The target is the molybdopterin synthase sulfur carrier subunit from Thermoproteaceae.

Target sequence: MKIRVKFLATLYDLTGVMKTELEVPQGITVKSLIDILNEKFPKLKSELLEEGNQLKPMYNILVNGRAVEWLKGLDTELKEGDEVVFIPPAAGG

Starting antibody Fv, numbered sequentially along each chain: VH: EVQLVQSGAEVKKPGASVKVSCKASGYDFTTSWIHWVRQAPGQGLEWIGGILLLVDMEKYRQKFQGRVTMTADTSTSTVYMELSSLRSEDTAVYYCAREGFGFPYRGDESGFDVWGQGTLVTVSS VL: DVQVTQSPSSLSASVGDRVTITCRSSQSLLASKGKNILSWYLHKPGKAPQLLIYEASKRASGVPDRFSGSGSGTDFTLTISSLQPEDFATYYCMQSLEWPLTFGQGTKVEIK

Structure prediction before any mutation:
């Protein structure tokens, strides 16, 4: 399935891209997406997650404009055409 | 301090369009959803759609898809909702409302915490 | 789409009464960390709606203590512990877990 990914502020600096589109397996989670993205953009996972695979404080991930904390966290399942946005603390103000 | 101020009442004929403005003040309006909700006479609240400028995203209820457009002017901190091909059943009070992200580290409330005063749109022949 | 259904559609009560309004969702509204993505609003004719409760049970800033929310998953309740004259209004629940966002059909509270 196709999903769109955006990286804001310092995460754009880390990855070198603002936007990218990926083909991913059906029904993957946000956690699995981070693993796939880390293969393409080394250091992304360590920038986003602390030990125990938890999202670092003040980082946010939006799925279709909703923060994952208001969904199922990193276990949020993705669907065809979803947009996932990664937001670092500096961009969140 | 946080306010949403809407444009004034409008009277339109069927088939026309209406563009309602919602001016935000007291916060960075690009970082929160602005939603539009209407209430027709004798009816409940109905969500129309919303816009989030931070990520260039718009969501619309399917029944309005193709008739509603939401735009913004960042220089004036104003969101607009335009509804086209008006019918008598579009007669309603239209509200804009802010919804926070609910970022825990910011202490954000979720839900529609700030509302505009409402704009009466009357569609009559 | 997620349907949210309120009960009752209307009620009459006296000042000082305890009032309960229920909201039932067609799907669970339970999100991560035990959060339920349901909110309650008060709406009076000629005024903008007012947020009362968010996350099913959290009272919004400036909302009196007589308003409380409870419930989880699919079943939610708004309680007014001692109805005041200014509480005559229509009350709405809204789910914001899934697009499109959906309101209940409303509960009109009339003072006897």
């Amino acid at each position: 399935m196709k999903i769109r990914v955006k990286f804001l502020a310092t995460l754009y600096d880390l990855t070198g891209v603002m936007k990218t589109e990926l083909e991913v397996p059906q029904g993957i989670t946000v956690k699995s997406l981070i693993d796939i993205l880390n293969e393409k953009f080394p250091k992304l996972k360590s920038e986003l997650l602390e030990e125990g695979n938890q999202l670092k404080p003040m980082y946010n991930i939006l799925v279709n404009g909703r923060a994952v904390e208001w969904l199922k966290g990193l276990d949020t399942e993705l669907k065809e055409g979803d947009e996932v946005v990664f937001i670092p603390p500096a961009a969140g103000g | 301090e946080v306010q949403l101020v809407q444009s004034g009442a409008e009277v339109k004929k069927p088939g026309a369009s209406v563009k309602v403005s919602c001016k935000a003040s007291g916060y960075d309006f690009t970082t929160s959803w602005i939603h539009w909700v209407r209430q027709a006479p004798g009816q409940g609240l109905e969500w129309i759609g919303g816009i989030l400028l931070l990520v260039d995203m718009e969501k619309y209820r399917q029944k309005f898809q193709g008739r509603v457009t939401m735009t913004a002017d960042t220089s004036t901190s104003t969101v607009y909702m335009e509804l086209s091909s008006l019918r008598s059943e579009d007669t309603a009070v239209y509200y804009c409302a802010r919804e926070g992200f609910g970022f825990p580290y910011r202490g954000d409330e979720s839900g529609f915490d700030v509302w505009g005063q409402g704009t009466l749109v009357t569609v009559s022949s | 789409d997620v349907q949210v259904t309120q009960s009752p559609s209307s009620l009459s009560a006296s000042v000082g009464d305890r009032v309960t309004i229920t909201c039932r969702s067609s799907q669970s509204l339970l999100a991560s960390k035990g959060k339920n993505i349901l909110s309650w609003y008060l709406h009076k004719p000629g005024k903008a709606p007012q947020l009362l409760i968010y996350e099913a049970s959290k009272r919004a800033s400036g909302v009196p203590d007589r308003f409380s929310g409870s419930g989880s998953g699919t079943d939610f309740t708004l309680t007014i512990s001692s109805l005041q004259p200014e509480d005559f209004a229509t009350y709405y629940c809204m789910q914001s877990l899934e697009w499109p966002l959906t309101f209940g059909q409303g509960t009109k509270v009339e003072i006897k």

Every structure and outcome here is a computed prediction, with no laboratory measurement behind it.

Q: Heavy Val55 rests against target Val85 and hydrogen bonds through its backbone to target Lys6. True or false: heavy p.Val55Ile weakens predicted binding?

A: False, predicted binding strengthens, and this variant becomes the parent sequence, the base for further edits. Isoleucine keeps those contacts and also reaches target Leu62. Its extra carbon probably fills hydrophobic space while preserving valine's branching near the backbone.

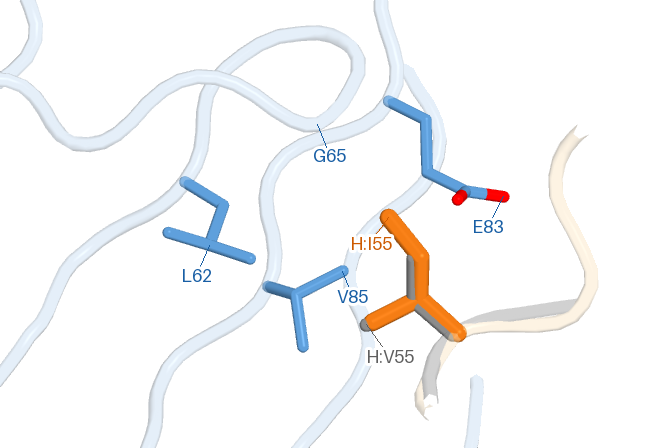
Heavy p.Val55Ile, with the old side chain gray, the new one orange, and target Leu62, Gly65, Glu83 and Val85 blue. These views use one predicted model apiece and draw its polar contacts as dashes; the description keeps to bonds found in a majority of the models.

Q: Heavy Trp33 lies against target Gly65 and hydrogen bonds to its backbone, while heavy Phe101 touches target Ala67 and Trp70. Would heavy p.Trp33His with heavy p.Phe101Val strengthen the modelled grip?

A: No, the modelled grip is far weaker, and the parent sequence stays. The binder cannot be placed reliably. Both side chains shrink and may leave gaps, but their effects cannot be separated.

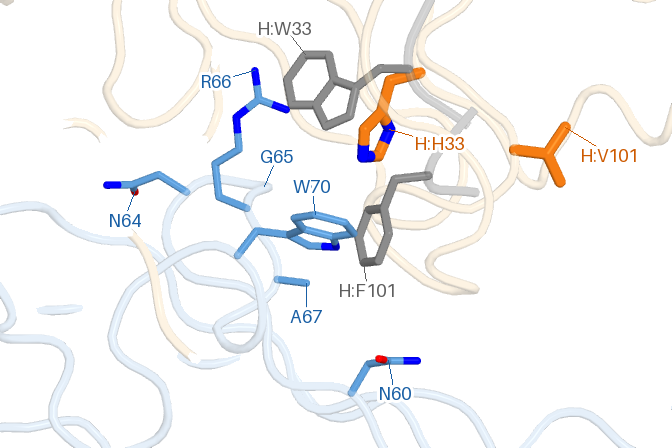
Heavy p.Trp33His and p.Phe101Val, with target Asn60, Asn64, Gly65, Arg66, Ala67 and Trp70.

Q: Heavy Glu99 forms a salt bridge with target Arg66. Is heavy p.Glu99Trp expected to reinforce the interaction with the target?

A: No, it is expected to undermine it severely, and is dropped. Tryptophan finds no lasting contact, and the backbone hydrogen bond from light Leu30 to target Lys72 also goes. Leaving the arginine without its negative partner is the likely cost.

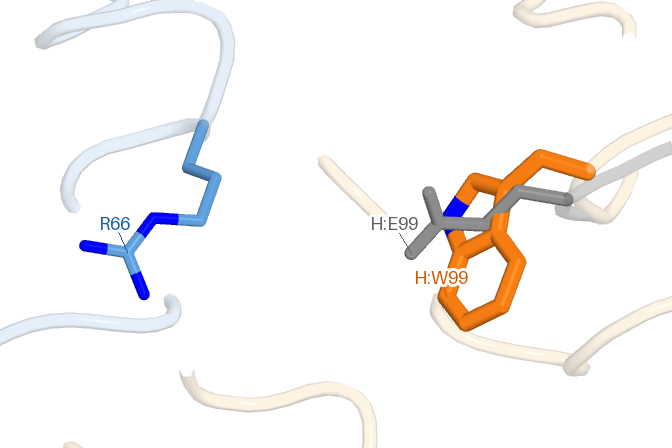
Heavy p.Glu99Trp beside target Arg66.

Q: Besides pairing with heavy Glu99, target Arg66 meets light Trp99, which hydrogen bonds to the backbone of target Asn64. True or false: heavy p.Glu99Met with light p.Trp99Tyr makes a weaker predicted binder?

A: True, predicted binding is much weaker, and neither edit is kept. No dependable arrangement emerges. Loss of the negative charge could again be responsible, though the smaller aromatic ring may contribute.

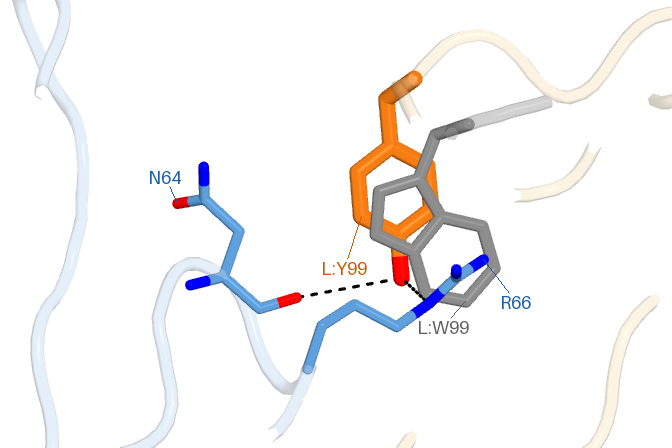
Light p.Trp99Tyr with target Asn64 and Arg66.

Q: Heavy Phe103 sits against target Asn60 and Ile87, and the backbone of light Ser96 hydrogen bonds to target Arg66. Would heavy p.Phe103Thr with light p.Ser96Asp tighten the computed grip?

A: No, the computed grip loosens, so the parent sequence stands. The aspartate makes a salt bridge with target Arg66, but the threonine only grazes target Asn60, and light Leu30 loses its bond to target Lys72. A new charge pair apparently does not guarantee a gain when aromatic packing is lost alongside it.

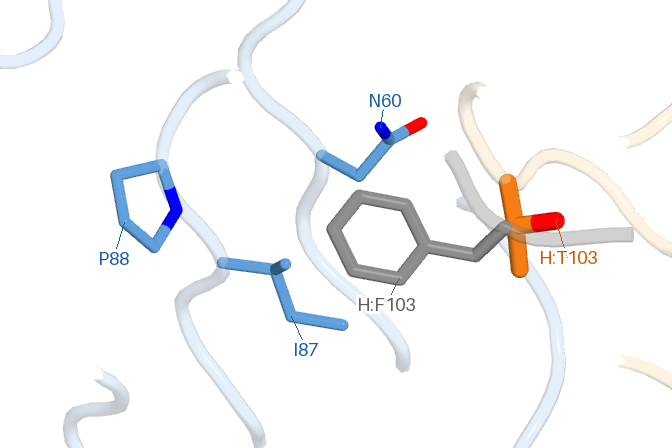
Heavy p.Phe103Thr with target Asn60, Ile87 and Pro88.

Q: Heavy Trp33 covers and hydrogen bonds to target Gly65, and the backbone of light Leu30 bonds to target Lys72. Is the modelled interaction likely to be reinforced by heavy p.Trp33Asp with light p.Leu30Trp?

A: No, the modelled interaction is greatly undermined, and the variant is set aside. Its position on the target is too uncertain to read contacts. Both variants replacing heavy Trp33 fare badly, which suggests that the ring matters, although each carries another edit.

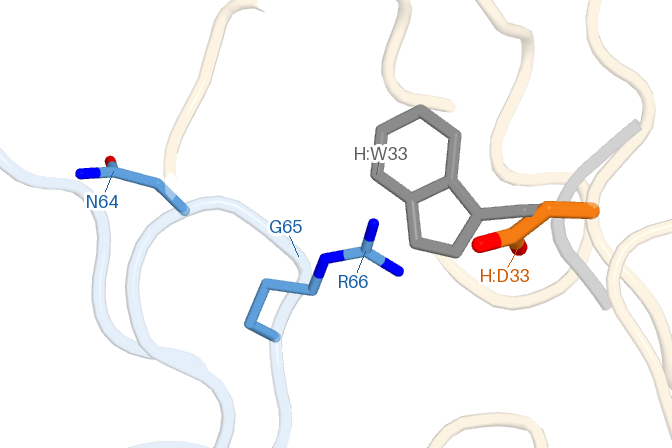
Heavy p.Trp33Asp with target Asn64, Gly65 and Arg66.

Q: Heavy Phe101 contacts target Ala67 and Trp70, while light Leu101 just brushes target Arg66. True or false: heavy p.Phe101Ile with light p.Leu101Phe weakens predicted binding?

A: False, it is predicted to bind more strongly, and both edits enter the parent sequence. The isoleucine still touches target Trp70, and the new phenylalanine has no consistent contact here. Nearby, heavy Phe103 gains target Leu62 and heavy Pro104 gains target Pro89. The heavy CDR3 loop may settle more closely, through either edit or both.

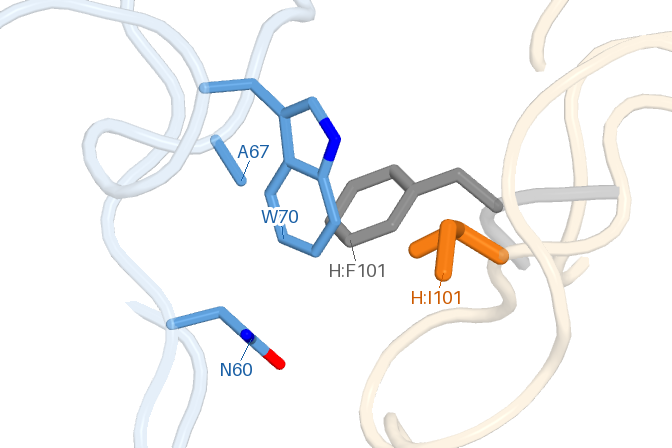
Heavy p.Phe101Ile with target Asn60, Ala67 and Trp70.

Q: Heavy Pro104 nestles against target Ile87, Pro89 and Ala90, and light Ala31 against target Trp70 and Leu71. Would heavy p.Pro104Ile with light p.Ala31Phe strengthen the predicted grip?

A: No, the predicted grip weakens sharply, and both edits are discarded. There is no trustworthy model of the complex. Removing proline may relax a useful loop shape, and phenylalanine may crowd alanine's site.

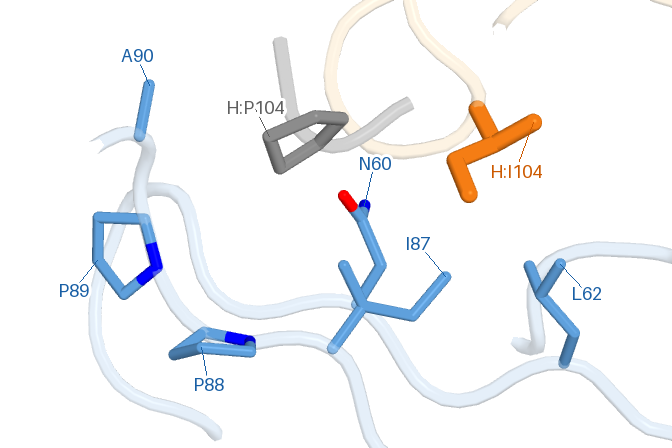
Heavy p.Pro104Ile, with the variant laid onto the earlier design's pose, near target Asn60, Leu62, Ile87, Pro88, Pro89 and Ala90.

Q: Heavy Arg106 touches target Asn60 and forms a salt bridge with target Glu69, whereas light Glu98 has no stable target contact. Are heavy p.Arg106Lys and light p.Glu98Asp together expected to reinforce the interaction?

A: No, it is expected to stay about as it is, and the parent sequence is retained. The lysine only skims target Met58, and the aspartate has no regular partner. Both charges are preserved, and this particular salt bridge seems dispensable.

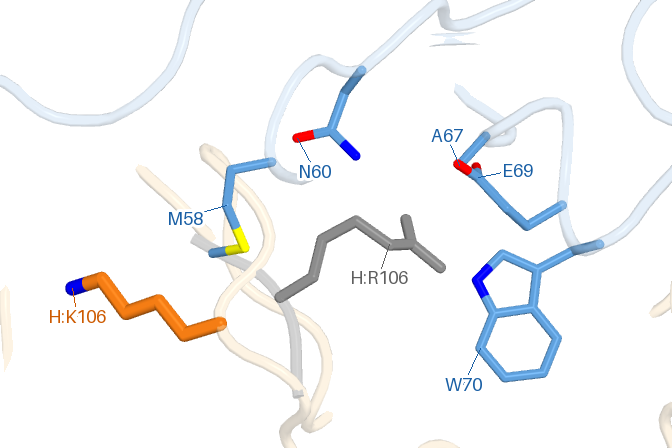
Heavy p.Arg106Lys with target Met58, Asn60, Ala67, Glu69 and Trp70.

Q: Heavy Tyr105 leans on target Met58, and light Leu97 makes glancing contact with target Trp70 and Leu71. True or false: heavy p.Tyr105Ile with light p.Leu97Met lowers computed affinity?

A: False, computed affinity rises, and both edits join the parent sequence. The isoleucine fits against target Asn60 and Trp70, with a backbone hydrogen bond to that asparagine. The methionine settles on target Leu71, while heavy Ser110 leaves target Trp70. The new contacts plausibly outweigh those lost, though neither edit is tested alone.

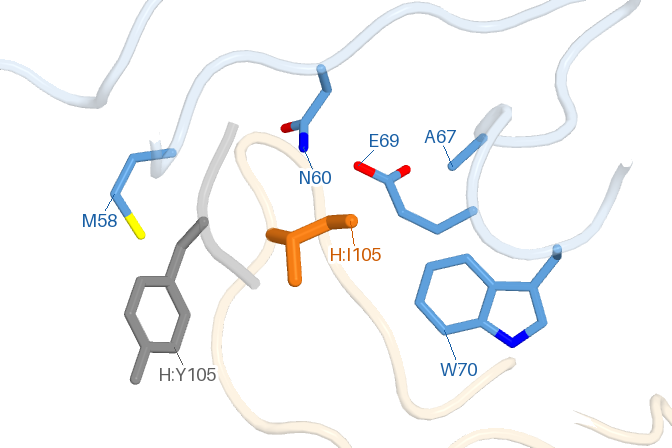
Heavy p.Tyr105Ile with target Met58, Asn60, Ala67, Glu69 and Trp70.

Q: Light Ala31 lies against target Trp70 and Leu71. Would light p.Ala31Phe on its own strengthen the modelled grip?

A: No, the modelled grip is far weaker, and the edit is dropped. Phenylalanine touches the same residues, but the binder shifts. Heavy Asp56 picks up target Lys6 and Lys19, while heavy Trp33 loses target Gly65 and heavy Glu99 loses its salt bridge to target Arg66. The ring probably levers the binder away from these central contacts.

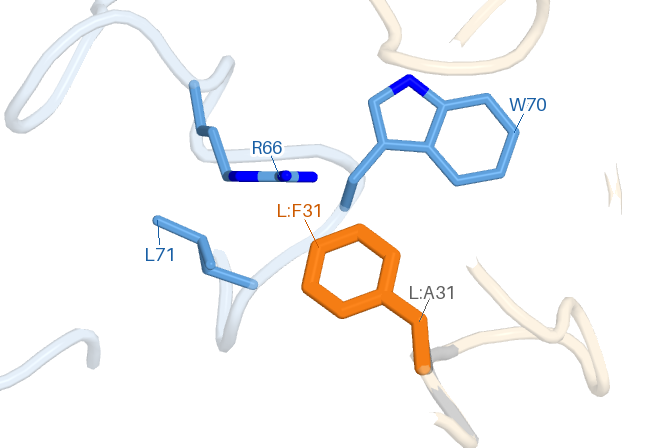
Light p.Ala31Phe, with the old binder laid onto the new pose, near target Arg66, Trp70 and Leu71.

Q: Light Leu30 hydrogen bonds through its backbone to target Lys72. Is the predicted interaction likely to be reinforced by light p.Leu30Val?

A: No, the prediction hardly moves, and the parent sequence stays. Valine keeps the bond, presumably because it needs only the backbone. Heavy Ser110 regains target Trp70, while light Ser32 trades its hydrogen bond to target Glu69 for simple contact and parts from target Lys72.

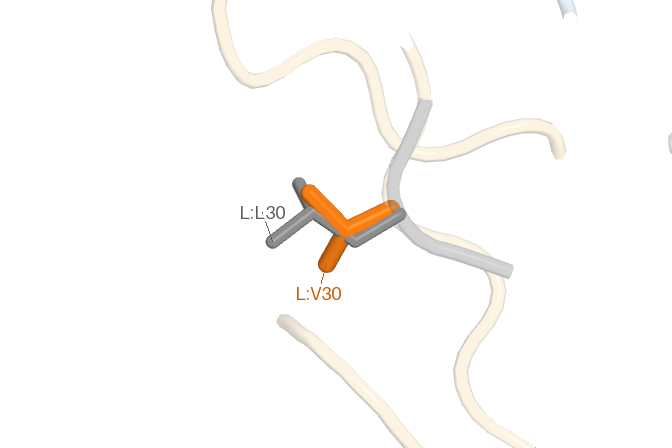
Light p.Leu30Val, with no target residue close enough to draw.

Q: Heavy Leu54 touches target Leu8, and light Ala31 touches target Trp70 and Leu71. True or false: heavy p.Leu54Phe with light p.Ala31Tyr makes a weaker predicted binder?

A: True, predicted binding falls steeply, and neither edit is kept. Both rings retain the old partners, and contacts appear elsewhere, including light Lys35 with target Trp70. However, heavy Pro104 loses target Ile87 and Ala90, and heavy Ile105 loses its bond to target Asn60. Crowding at light position 31 would fit the phenylalanine variants there, though the heavy edit may share the blame.

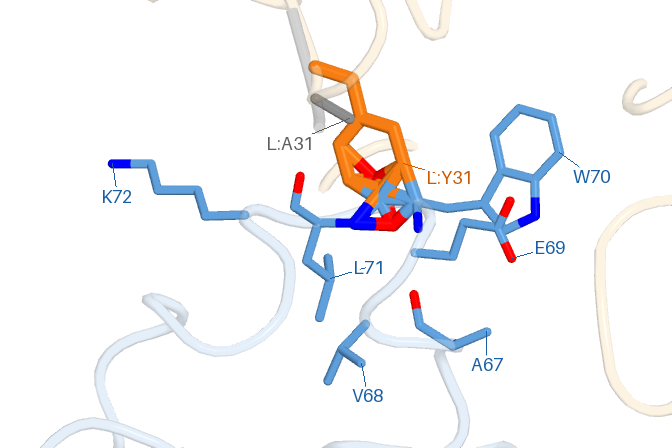
Light p.Ala31Tyr with target Ala67 through Lys72.

Q: Light Leu30 offers target Lys72 a backbone hydrogen bond. Would light p.Leu30Phe strengthen the computed grip?

A: No, computed binding stays roughly where it was, and the parent sequence keeps leucine. The bond persists, and light Lys35 gains contact with target Glu69. As with valine, the side chain seems to matter little.

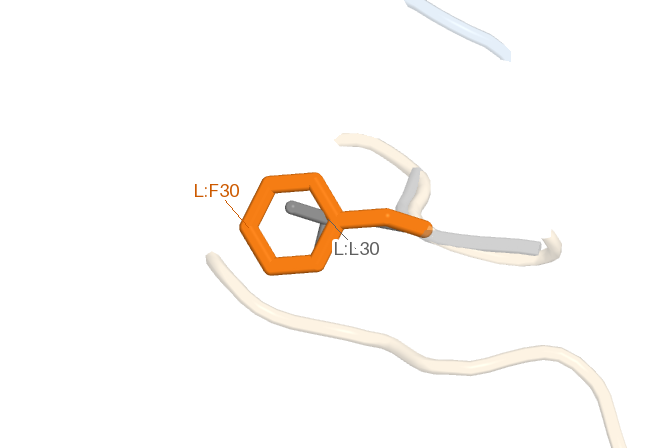
Light p.Leu30Phe, with no target residue near enough to show.

Q: Heavy Ile55 contacts target Leu62 and Val85, and its backbone bonds to target Lys6. Is heavy p.Ile55Leu expected to reinforce the interaction?

A: No, it is expected to undermine it greatly, so isoleucine stays. Leucine keeps target Lys6 and Val85 but misses target Leu62. Although heavy Met57 gains target Gly65, heavy Leu54 loses target Leu8, heavy Pro104 loses target Ala90, and heavy Ile105 loses its bond to target Asn60. Leucine and isoleucine are the same size, so the position of the branch probably decides the fit.

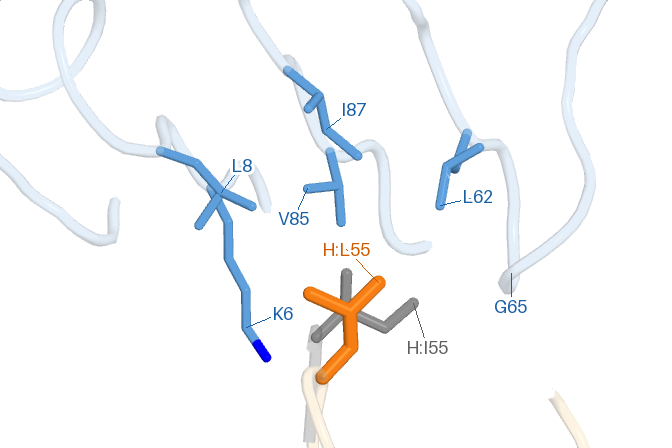
Heavy p.Ile55Leu with target Lys6, Leu8, Leu62, Gly65, Val85 and Ile87.

The best variant overall carries heavy p.Val55Ile, p.Phe101Ile and p.Tyr105Ile with light p.Leu97Met and p.Leu101Phe. Its predicted binding is far better than that of the starting design, and its interface is modelled with confidence.

Final sequence: VH: EVQLVQSGAEVKKPGASVKVSCKASGYDFTTSWIHWVRQAPGQGLEWIGGILLLIDMEKYRQKFQGRVTMTADTSTSTVYMELSSLRSEDTAVYYCAREGIGFPIRGDESGFDVWGQGTLVTVSS VL: DVQVTQSPSSLSASVGDRVTITCRSSQSLLASKGKNILSWYLHKPGKAPQLLIYEASKRASGVPDRFSGSGSGTDFTLTISSLQPEDFATYYCMQSMEWPFTFGQGTKVEIK

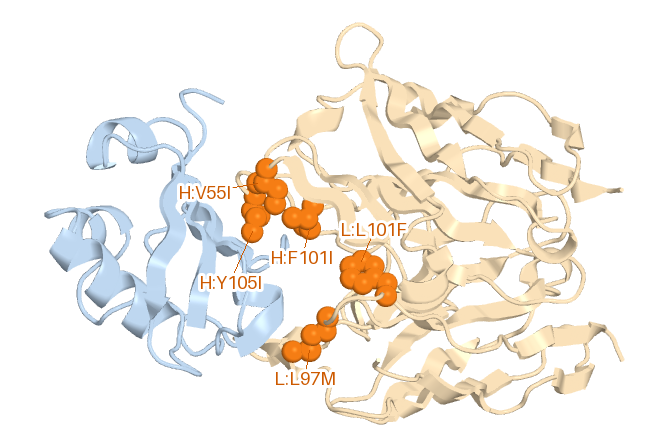
The whole final complex, with the target pale blue, the binder pale orange, and side chains that differ from the start as orange spheres.

The predictions favor a binder that holds the target loop from Asn64 to Arg66 with an acid at heavy position 99 and tryptophans at heavy 33 and light 99, though the tryptophans are only ever replaced alongside other edits. In the final model, light Phe101 also touches target Arg66. Against target Leu62 and Val85, heavy position 55 does best with isoleucine, ahead of valine and far ahead of leucine.

They also favor a hydrophobic heavy CDR3, with Ile101, Phe103, Pro104 and Ile105 spread over target Asn60, Leu62, Trp70 and the Ile87 to Ala90 stretch, together with light Met97 on target Leu71. These preferences likewise rest on paired edits. Light position 31 is best kept small beside target Trp70 and Leu71, whereas light 30 accepts valine or phenylalanine and heavy 106 appears to tolerate lysine. The clearest things to avoid are an aromatic ring at light 31, a bulky neutral replacement for heavy Glu99, and treating leucine as interchangeable with isoleucine at heavy 55.